Antibody Fv variants against PqqD

A binder at this site on coenzyme PQQ synthesis protein D (PqqD) from Pseudonocardiaceae faced a chemically mixed surface. A strand offered backbone hydrogen bonds, nonpolar side chains lay between it and the neighboring helices, and charges of both signs lined the rim. Every structure and effect on binding described here was computed rather than measured, and is at best a reasonable guess.

Target sequence: MRVRASDISARTIGDETIVLSLSTSKYFTITGVGTRLFELLAEDRSLDDLVGAITSEYEIDADTARRDIEAFLGRLRDAELLH

Starting Fv: VH: EVQLVESGGGLVQPGGSLRLSCAASGFTISNYFMNWVRQAPGKGLEWVGEIRDKSLSGTTHYAESVKGRFTISRDDSKNSLYLQMNSLKTEDTAVYYCARLHRPVLIDEREPDPEEPWGQGTTVTVSS VL: DIVMTQTPLSLSVTPGQPASISCKSSQSLANSTSRSSLNWVLQKPGQSPQRLIYEASNRASGVPDRFSGSGSGTDFTLKISRVEAEDVGVYYCMQSYSLITFGQGTKLEIK

A model of the two together, with the target as the first chain:
């Protein structure tokens, strides 16, 4: 899984990352560990890779991390932001 | 205007079944986590269960007290939420609310602060 | 399951005076967004519940600024700077970190 390299503009403002989908003209706000997940998805990653990274870097249990990451990926897919 | 309207409550005997409905208007129900919450007479609020949005395949979760007896479903074509209650017990007597209880998300569209509507409730009485 | 414990369970407040309600969770509610998944809900007499505060400190739309939420991790507080007659009801804290659980509720009355 990887974020699309084209038709996306992203900029971090404060502790939030603003994403513009150039193809849909929709704005998205990424917060919290989502900013880190978005960075990691600049390259191909598995769900297990993402869970492992987040649980090693943040105080979050694996089950909660997995549910949140699955939701994040589902949102990216719905927004057509995943490769 | 965002609204939720519950219906289907009534009097039922222990061991019986009842199906509650919740009609949503002003938003697309499948884009949100939807919940059932109940309140026994003179008691506090108790979460019953959730159904997740379509991007999570409508996965459901339940409170231990109702697991295996209650089933949450959604009909996207009718923009409606359902609670199927089987093997009813007297302790299931309550007002049942449907509610859009927003969970924090890691990625959202930039929009005004979303509403979290609750319905007016529908009363279920389980009594001999 | 995450247990939510409210104190006090009942308040009687003179109009115009402040009120404070505490909520403690059995485990941290700091979610993946770096915010706490803690909400405050008010049920006025004879009415459906309504959201007051989300993510510990954000007021819901239409909620007066005399209501404020604070706290993080396991310890949370709802404050009303000046209680009014319309504030009567039962206040619940509600966690949305791991599924959903409510506190026992705090009944607010006016004296």
């Amino acid at each position: 899984m990887r974020v699309r390299a084209s038709d996306i503009s992203a900029r971090t403002i404060g502790d939030e990352t603003i994403v513009l989908s150039l193809s849909t003209s929709k704005y998205f706000t990424i917060t919290g560990v989502g900013t880190r997940l978005f960075e990691l998805l600049a390259e191909d990653r598995s769900l297990d890779d993402l869970v492992g990274a987040i649980t090693s870097e943040y105080e979050i249990d694996a089950d909660t991390a997995r549910r949140d990451i699955e939701a994040f990926l589902g949102r990216l897919r719905d927004a057509e932001l995943l490769h | 205007e965002v609204q939720l309207v519950e219906s289907g409550g009534g009097l039922v005997q222990p061991g019986g079944s009842l199906r509650l409905s919740c009609a949503a208007s002003g938003f697309t129900i499948s884009n949100y986590f939807m919940n059932w919450v109940r309140q026994a007479p003179g008691k506090g609020l108790e979460w019953v269960g959730e159904i997740r949005d379509k991007s999570l395949s409508g996965t459901t979760h339940y409170a231990e007290s109702v697991k295996g007896r209650f089933t949450i479903s959604r009909d996207d074509s009718k923009n409606s939420l359902y609670l199927q209650m089987n093997s009813l017990k007297t302790e299931d007597t309550a007002v049942y609310y449907c509610a859009r209880l927003h969970r924090p998300v890691l990625i959202d569209e930039r929009e005004p602060d979303p509403e979290e509507p609750w319905g007016q409730g529908t009363t279920v009485t389980v009594s001999s | 399951d995450i247990v939510m414990t409210q104190t006090p369970l009942s308040l009687s407040v003179t109009p115009g005076q402040p009120a404070s309600i505490s909520c403690k969770s059995s485990q941290s509610l700091a979610n993946s967004t770096s915010r706490s998944s803690l909400n405050w809900v008010l049920q006025k007499p004879g009415q459906s519940p309504q959201r007051l505060i989300y993510e510990a400190s954000n007021r819901a739309s239409g909620v007066p600024d005399r209501f404020s939420g604070s706290g993080s991790g396991t310890d949370f507080t709802l404050k009303i700077s000046r209680v009014e007659a319309e504030d009567v009801g039962v206040y619940y804290c509600m966690q949305s970190y791991s599924l959903i659980t409510f506190g026992q509720g705090t009944k607010l009355e006016i004296k």

Binder residues carry H: or L: for the heavy or light chain, target residues have no prefix, and numbering is sequential along each chain. At the start, CDR-H3 ran along Y27 to T31, CDR-H2 faced the helix bearing A71 and R75, and the light chain touched V33, D61, T64 and D68. Each trial was compared with the parent sequence, meaning the best design up to that point.

Trial 1 made the mutation H:L56->Y in CDR-H2, where the leucine rested against A71. The prediction was that it strengthened binding, and it was carried forward. The tyrosine also lay against A71, and its broad ring may have covered the helix surface around that small residue more fully.

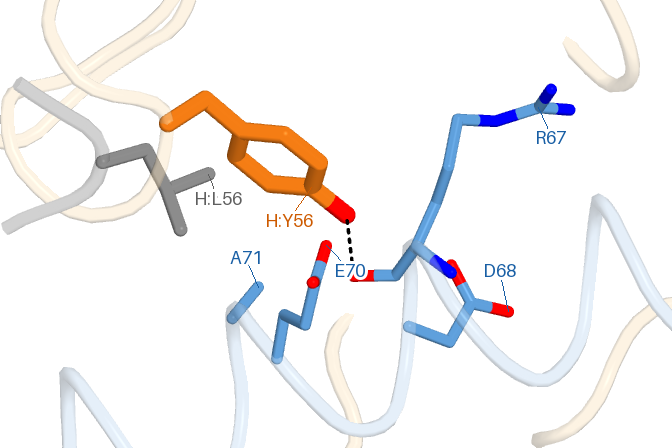
H:L56->Y, with the old side chain gray, the new one orange, and target residues R67, D68, E70 and A71 blue. The close-ups each come from a single predicted structure, whose polar contacts are dashed; the description keeps to bonds found in a majority of the models.

Trial 2 introduced H:I107->R in CDR-H3, replacing an isoleucine nestled among F28, I30, F72 and R75. As modelled, this rendered the binder far less sticky toward the target. No reliable bound arrangement emerged, probably because a charged group was costly to bury in this largely nonpolar pocket.

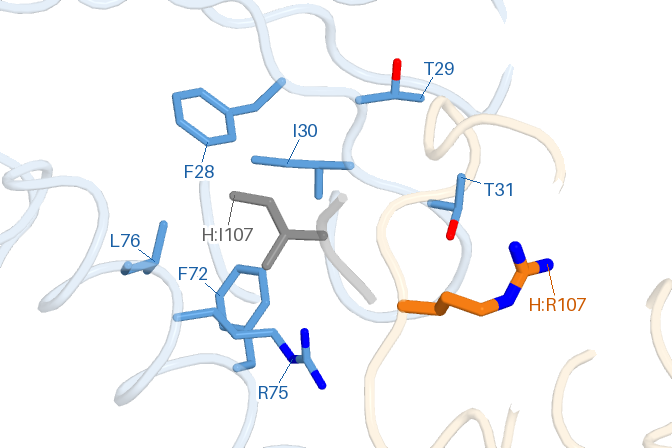
H:I107->R overlaid on the parent's pose, near F28, I30, F72 and R75.

Trial 3 tested H:L106->R. The leucine made a backbone hydrogen bond with T31 and touched V33, G34, D68 and F72. The computed verdict for binding was severe impairment. The variant could not be placed with confidence, which suggested that arginine was too long and polar for this space, even with D68 nearby.

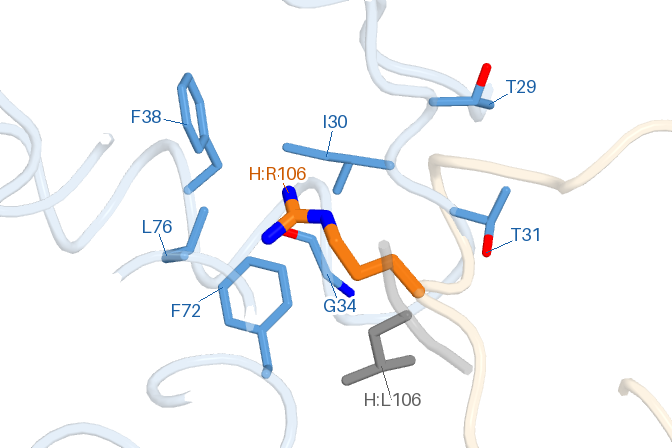
H:L106->R overlaid on the parent's pose, near T31, G34, F38 and F72.

Trial 4 combined H:D108->V/L:Y97->V. The aspartate paired with T29 backbone to backbone. The CDR-L3 tyrosine had touched D61 and T64 at the start but had no persistent contact in the parent sequence. Under these mutations, predicted binding was far worse. The complex was poorly defined, and the loss could not be assigned to either change.

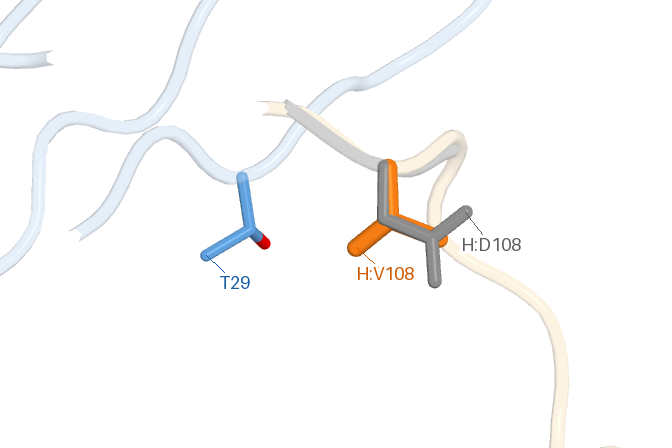
H:D108->V beside T29.

Trial 5 made H:R110->K. The arginine lay against I18, Y27 and F28, paired with the backbone of Y27 and hydrogen-bonded to T29. Carrying lysine, the binder formed a much weaker modelled interaction than the parent sequence did. Its placement was uncertain, but positive charge alone was apparently not what this position supplied.

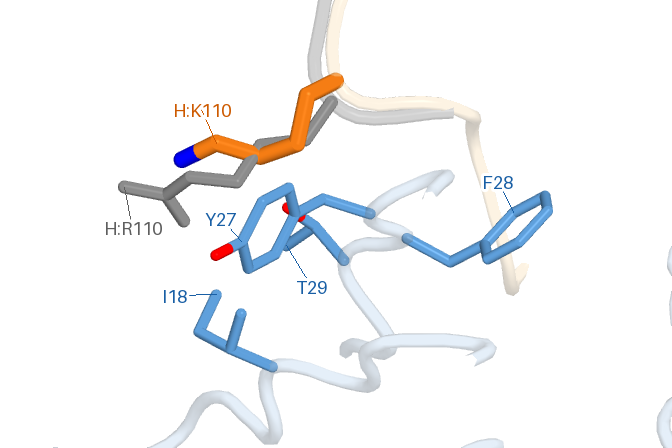
H:R110->K with I18, Y27, F28 and T29.

For trial 6, H:E109->F replaced a glutamate that rested on K26 and F28. The variant was predicted to be by far the weaker binder. It settled into no dependable pose, perhaps because the ring was bulky and offered no negative charge to complement K26.

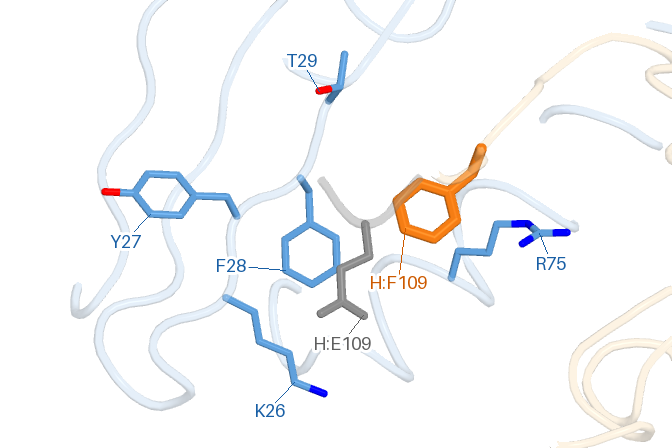
H:E109->F overlaid on the parent's pose, near K26, F28 and R75.

Trial 7 tried H:E109->V at the same spot beside K26 and F28. The prediction was that it greatly weakened binding. Again no clear complex formed. Since small and large nonpolar residues fared alike, loss of the glutamate seemed a likelier cause than bulk.

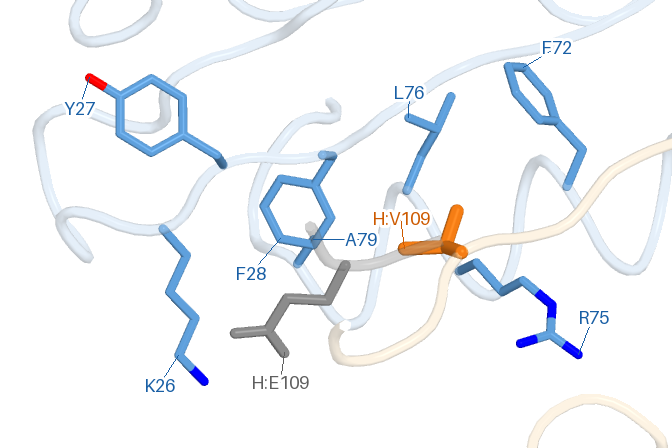
H:E109->V overlaid on the parent's pose, near K26, F28 and R75.

Trial 8, L:Y97->F, removed the hydroxyl from a tyrosine that had no lasting hold on the target. In the calculation, this left the binder far less sticky. No trustworthy pose was found, and the parent's contacts did not explain so large an effect.

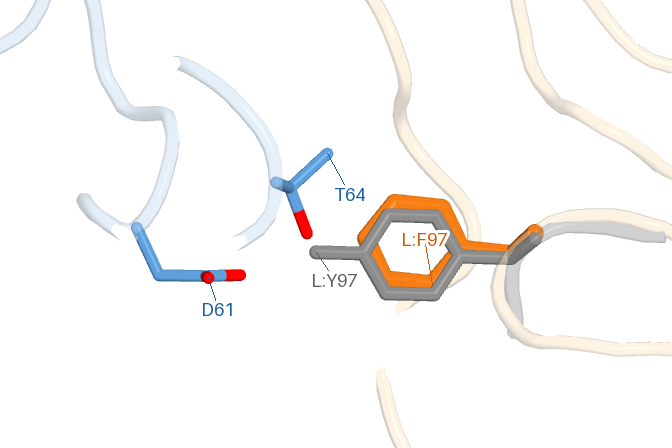
L:Y97->F overlaid on the parent's pose, near D61 and T64.

Trial 9 introduced H:S55->H in CDR-H2, where the serine touched only A71. The computed verdict was improved binding, and the variant became the parent sequence. The histidine lay across A71, G74 and R75 and hydrogen-bonded to D78. Its ring presumably helped by reaching farther along the helix while offering a polar nitrogen to the carboxylate.

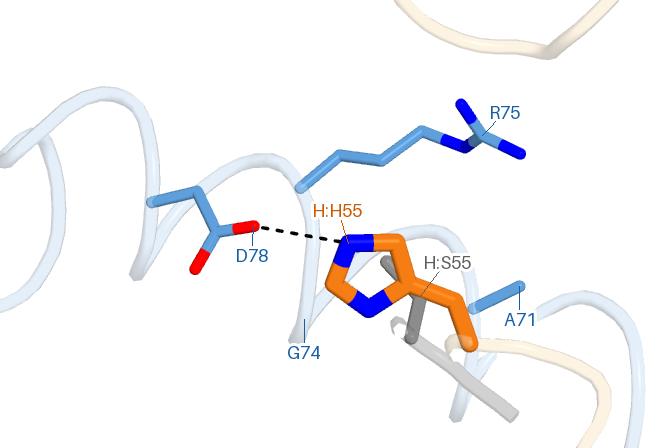
H:S55->H with A71, G74, R75 and D78.

Trial 10 combined H:D108->E/L:N31->F. The aspartate held its backbone bond with T29, while the CDR-L1 asparagine had no regular partner on the target. Under this pair, predicted binding was far better, and both mutations were kept. The glutamate retained the backbone bond, the phenylalanine just grazed T31, and H:Y56 gained contact with D68. The Fv may have seated itself differently, but these modest changes neither explained the size of the gain nor showed which mutation caused it.

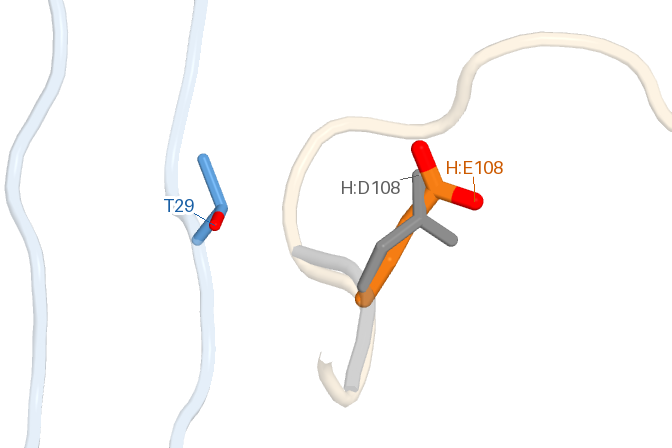
H:D108->E beside T29.

Trial 11 made H:L106->A, shortening the leucine that sat among V33, G34, D68 and F72. With alanine, the binder's expected interaction was weaker than that of the parent sequence. The backbone bond to T31 and the contact with F72 survived, but the others were lost, probably leaving the pocket underfilled.

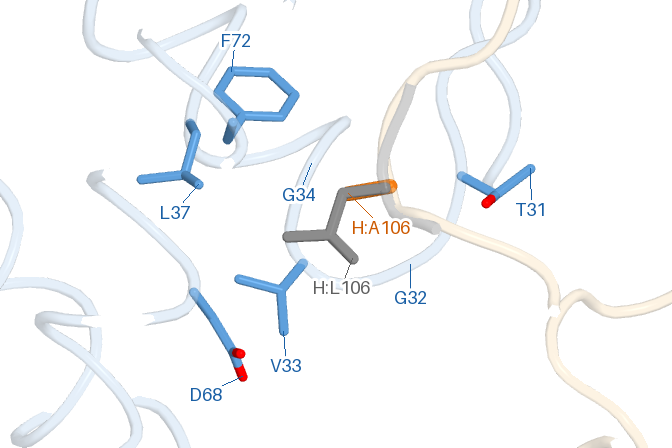
H:L106->A with T31, V33, G34, D68 and F72.

For trial 12, L:R35->A replaced a CDR-L1 arginine that formed a salt bridge with E16. The variant was predicted to bind about as well as the parent sequence and was not adopted. The alanine made no stable contact, but L:S34 gained a hydrogen bond to E16, which may have compensated.

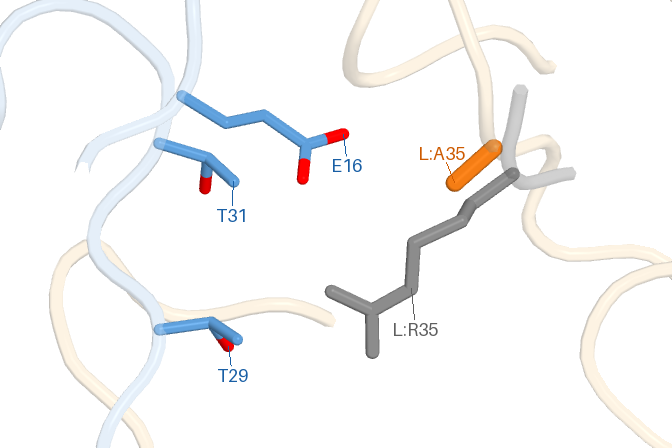
L:R35->A with E16, T29 and T31.

Trial 13 combined H:R110->Y/L:S32->F. In this parent, the arginine lay on Y27 and paired with its backbone, while the serine touched and hydrogen-bonded to E16. The prediction was that the pair weakened binding. The tyrosine kept the Y27 contacts, whereas the phenylalanine lay against G32 and V33, and a backbone hydrogen bond to D15 passed from L:T33, now resting on D15, to L:S34. Losing the E16 bond was a plausible cause, though neither mutation was tested alone.

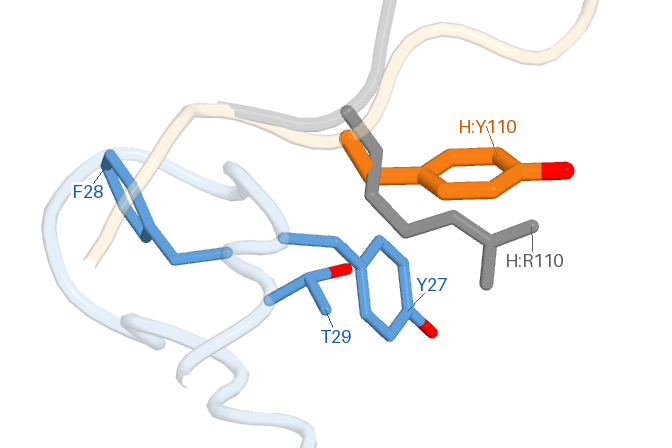
H:R110->Y with Y27, F28 and T29.

Trial 14 tested H:I107->H, at an isoleucine now surrounded by F28, I30, F72, R75 and L76. As modelled, it rendered the binder much less sticky. No convincing pose remained. Together with the arginine result, this suggested a pocket poorly suited to polar side chains, whether long or ring-shaped.

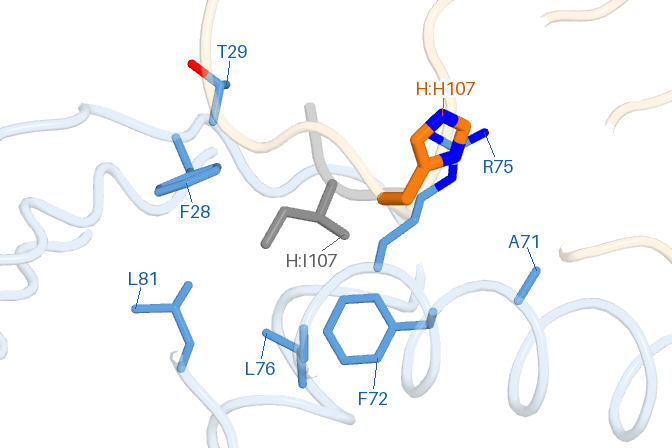
H:I107->H overlaid on the parent's pose, near F28, F72, R75 and L76.

Trial 15 combined H:V105->F/H:L106->G. The valine leaned on R75, and the leucine filled the space by V33, G34, D68 and F72. The computed verdict for binding was a large impairment. The phenylalanine still touched R75, while the glycine kept only the backbone bond to T31. An emptied pocket and a looser loop would fit the alanine result, although H:F105 may also have contributed.

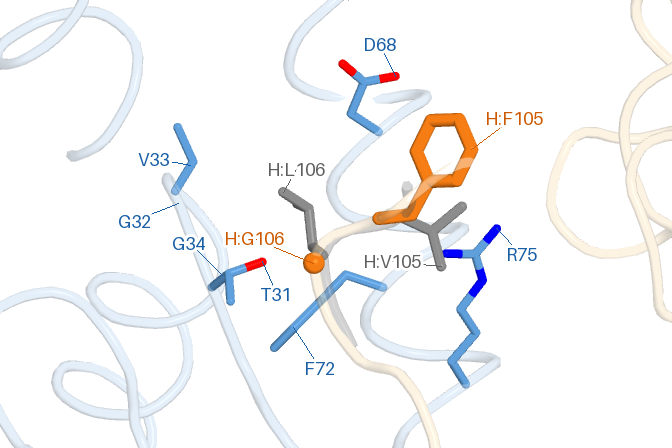
H:V105->F/H:L106->G with T31, V33, G34, D68, F72 and R75.

Trial 16 made L:S32->D/L:T33->S, where the serine hydrogen-bonded to E16 and the threonine to D15. Under these mutations, predicted binding was worse. L:S33 preserved the bonds to D15, but L:D32 brought a negative charge close to both D15 and E16. Repulsion was the likely reason, though the aspartate was not tested separately.

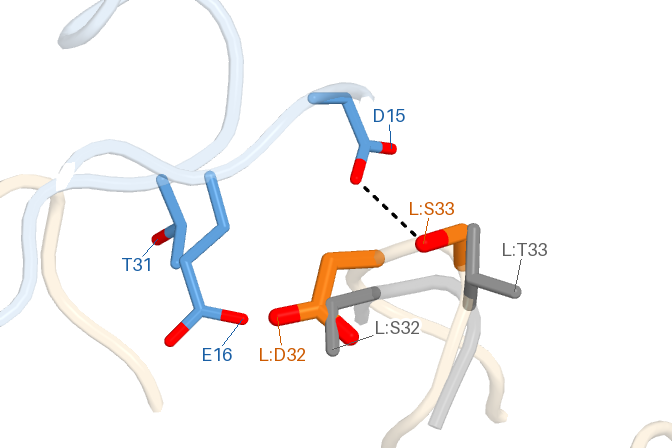
L:S32->D/L:T33->S with D15, E16 and T31.

Trial 17 combined H:Y56->F/H:R110->Q. The tyrosine touched D68 and A71 and hydrogen-bonded to D68, and the arginine paired with and rested on Y27. Carrying both mutations, the binder formed a modelled interaction that roughly matched that of the parent sequence, which was retained. The phenylalanine kept only A71. The glutamine preserved the Y27 contacts, touched F28 and hydrogen-bonded to T29. Either both changes mattered little, or a gain offset a loss.

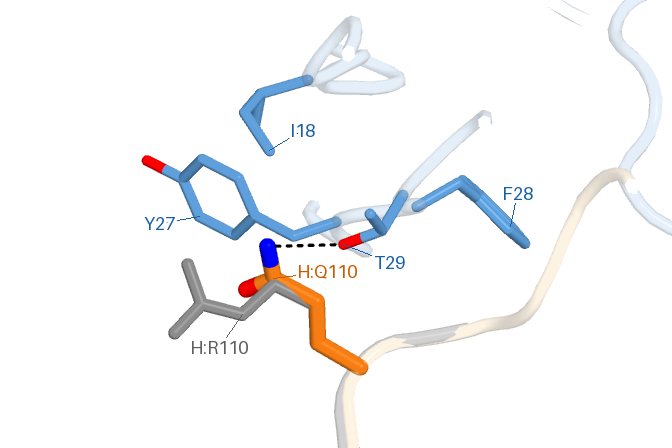
H:R110->Q with I18, Y27, F28 and T29.

For trial 18, H:L106->I exchanged the leucine against V33, G34, D68 and F72 for its isomer. The variant was predicted to be much the weaker binder. Isoleucine kept the T31 backbone bond and touched G34 and F72, but missed V33 and D68. Branching next to the backbone probably gave it a shape that fitted poorly.

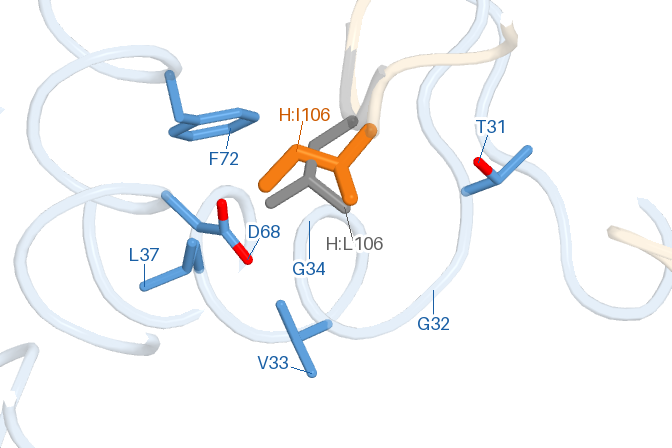
H:L106->I with T31, V33, G34, D68 and F72.

The best design overall came from trial 10. It carried H:S55->H/H:L56->Y/H:D108->E/L:N31->F and was predicted to bind far better than the starting Fv, with a confidently modelled interface.

Final Fv: VH: EVQLVESGGGLVQPGGSLRLSCAASGFTISNYFMNWVRQAPGKGLEWVGEIRDKHYSGTTHYAESVKGRFTISRDDSKNSLYLQMNSLKTEDTAVYYCARLHRPVLIEEREPDPEEPWGQGTTVTVSS VL: DIVMTQTPLSLSVTPGQPASISCKSSQSLAFSTSRSSLNWVLQKPGQSPQRLIYEASNRASGVPDRFSGSGSGTDFTLKISRVEAEDVGVYYCMQSYSLITFGQGTKLEIK

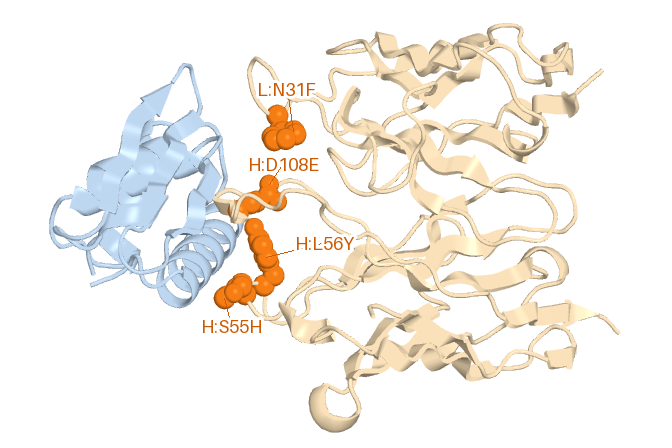
The whole final complex, with the target pale blue, the binder pale orange, and side chains that differ from the start as orange spheres.

Taken together, the predictions favored a CDR-H3 whose backbone paired with T31, T29 and Y27 through H:106, H:108 and H:110. They favored leucine specifically at H:106, isoleucine at H:107 in the pocket by F28 and F72, and glutamate at H:109 beside K26. Arginine suited H:110, and glutamine was tolerated there in a double mutant. Along the helix from D68 to D78, rings with polar groups were preferred, namely histidine at H:55 and tyrosine at H:56, beside salt bridges from H:D53 to R75 and from H:K54 to D78. In CDR-L1, hydrogen-bond donors suited D15 and E16, while the L:R35 salt bridge appeared dispensable. H:E108 and L:F31 were supported only as a pair.

The changes to avoid, according to the same predictions, were charged or polar side chains in the nonpolar pockets, a smaller or differently branched residue at H:106, nonpolar residues at H:109, lysine at H:110, phenylalanine in place of L:Y97, and probably a negative charge facing D15 and E16.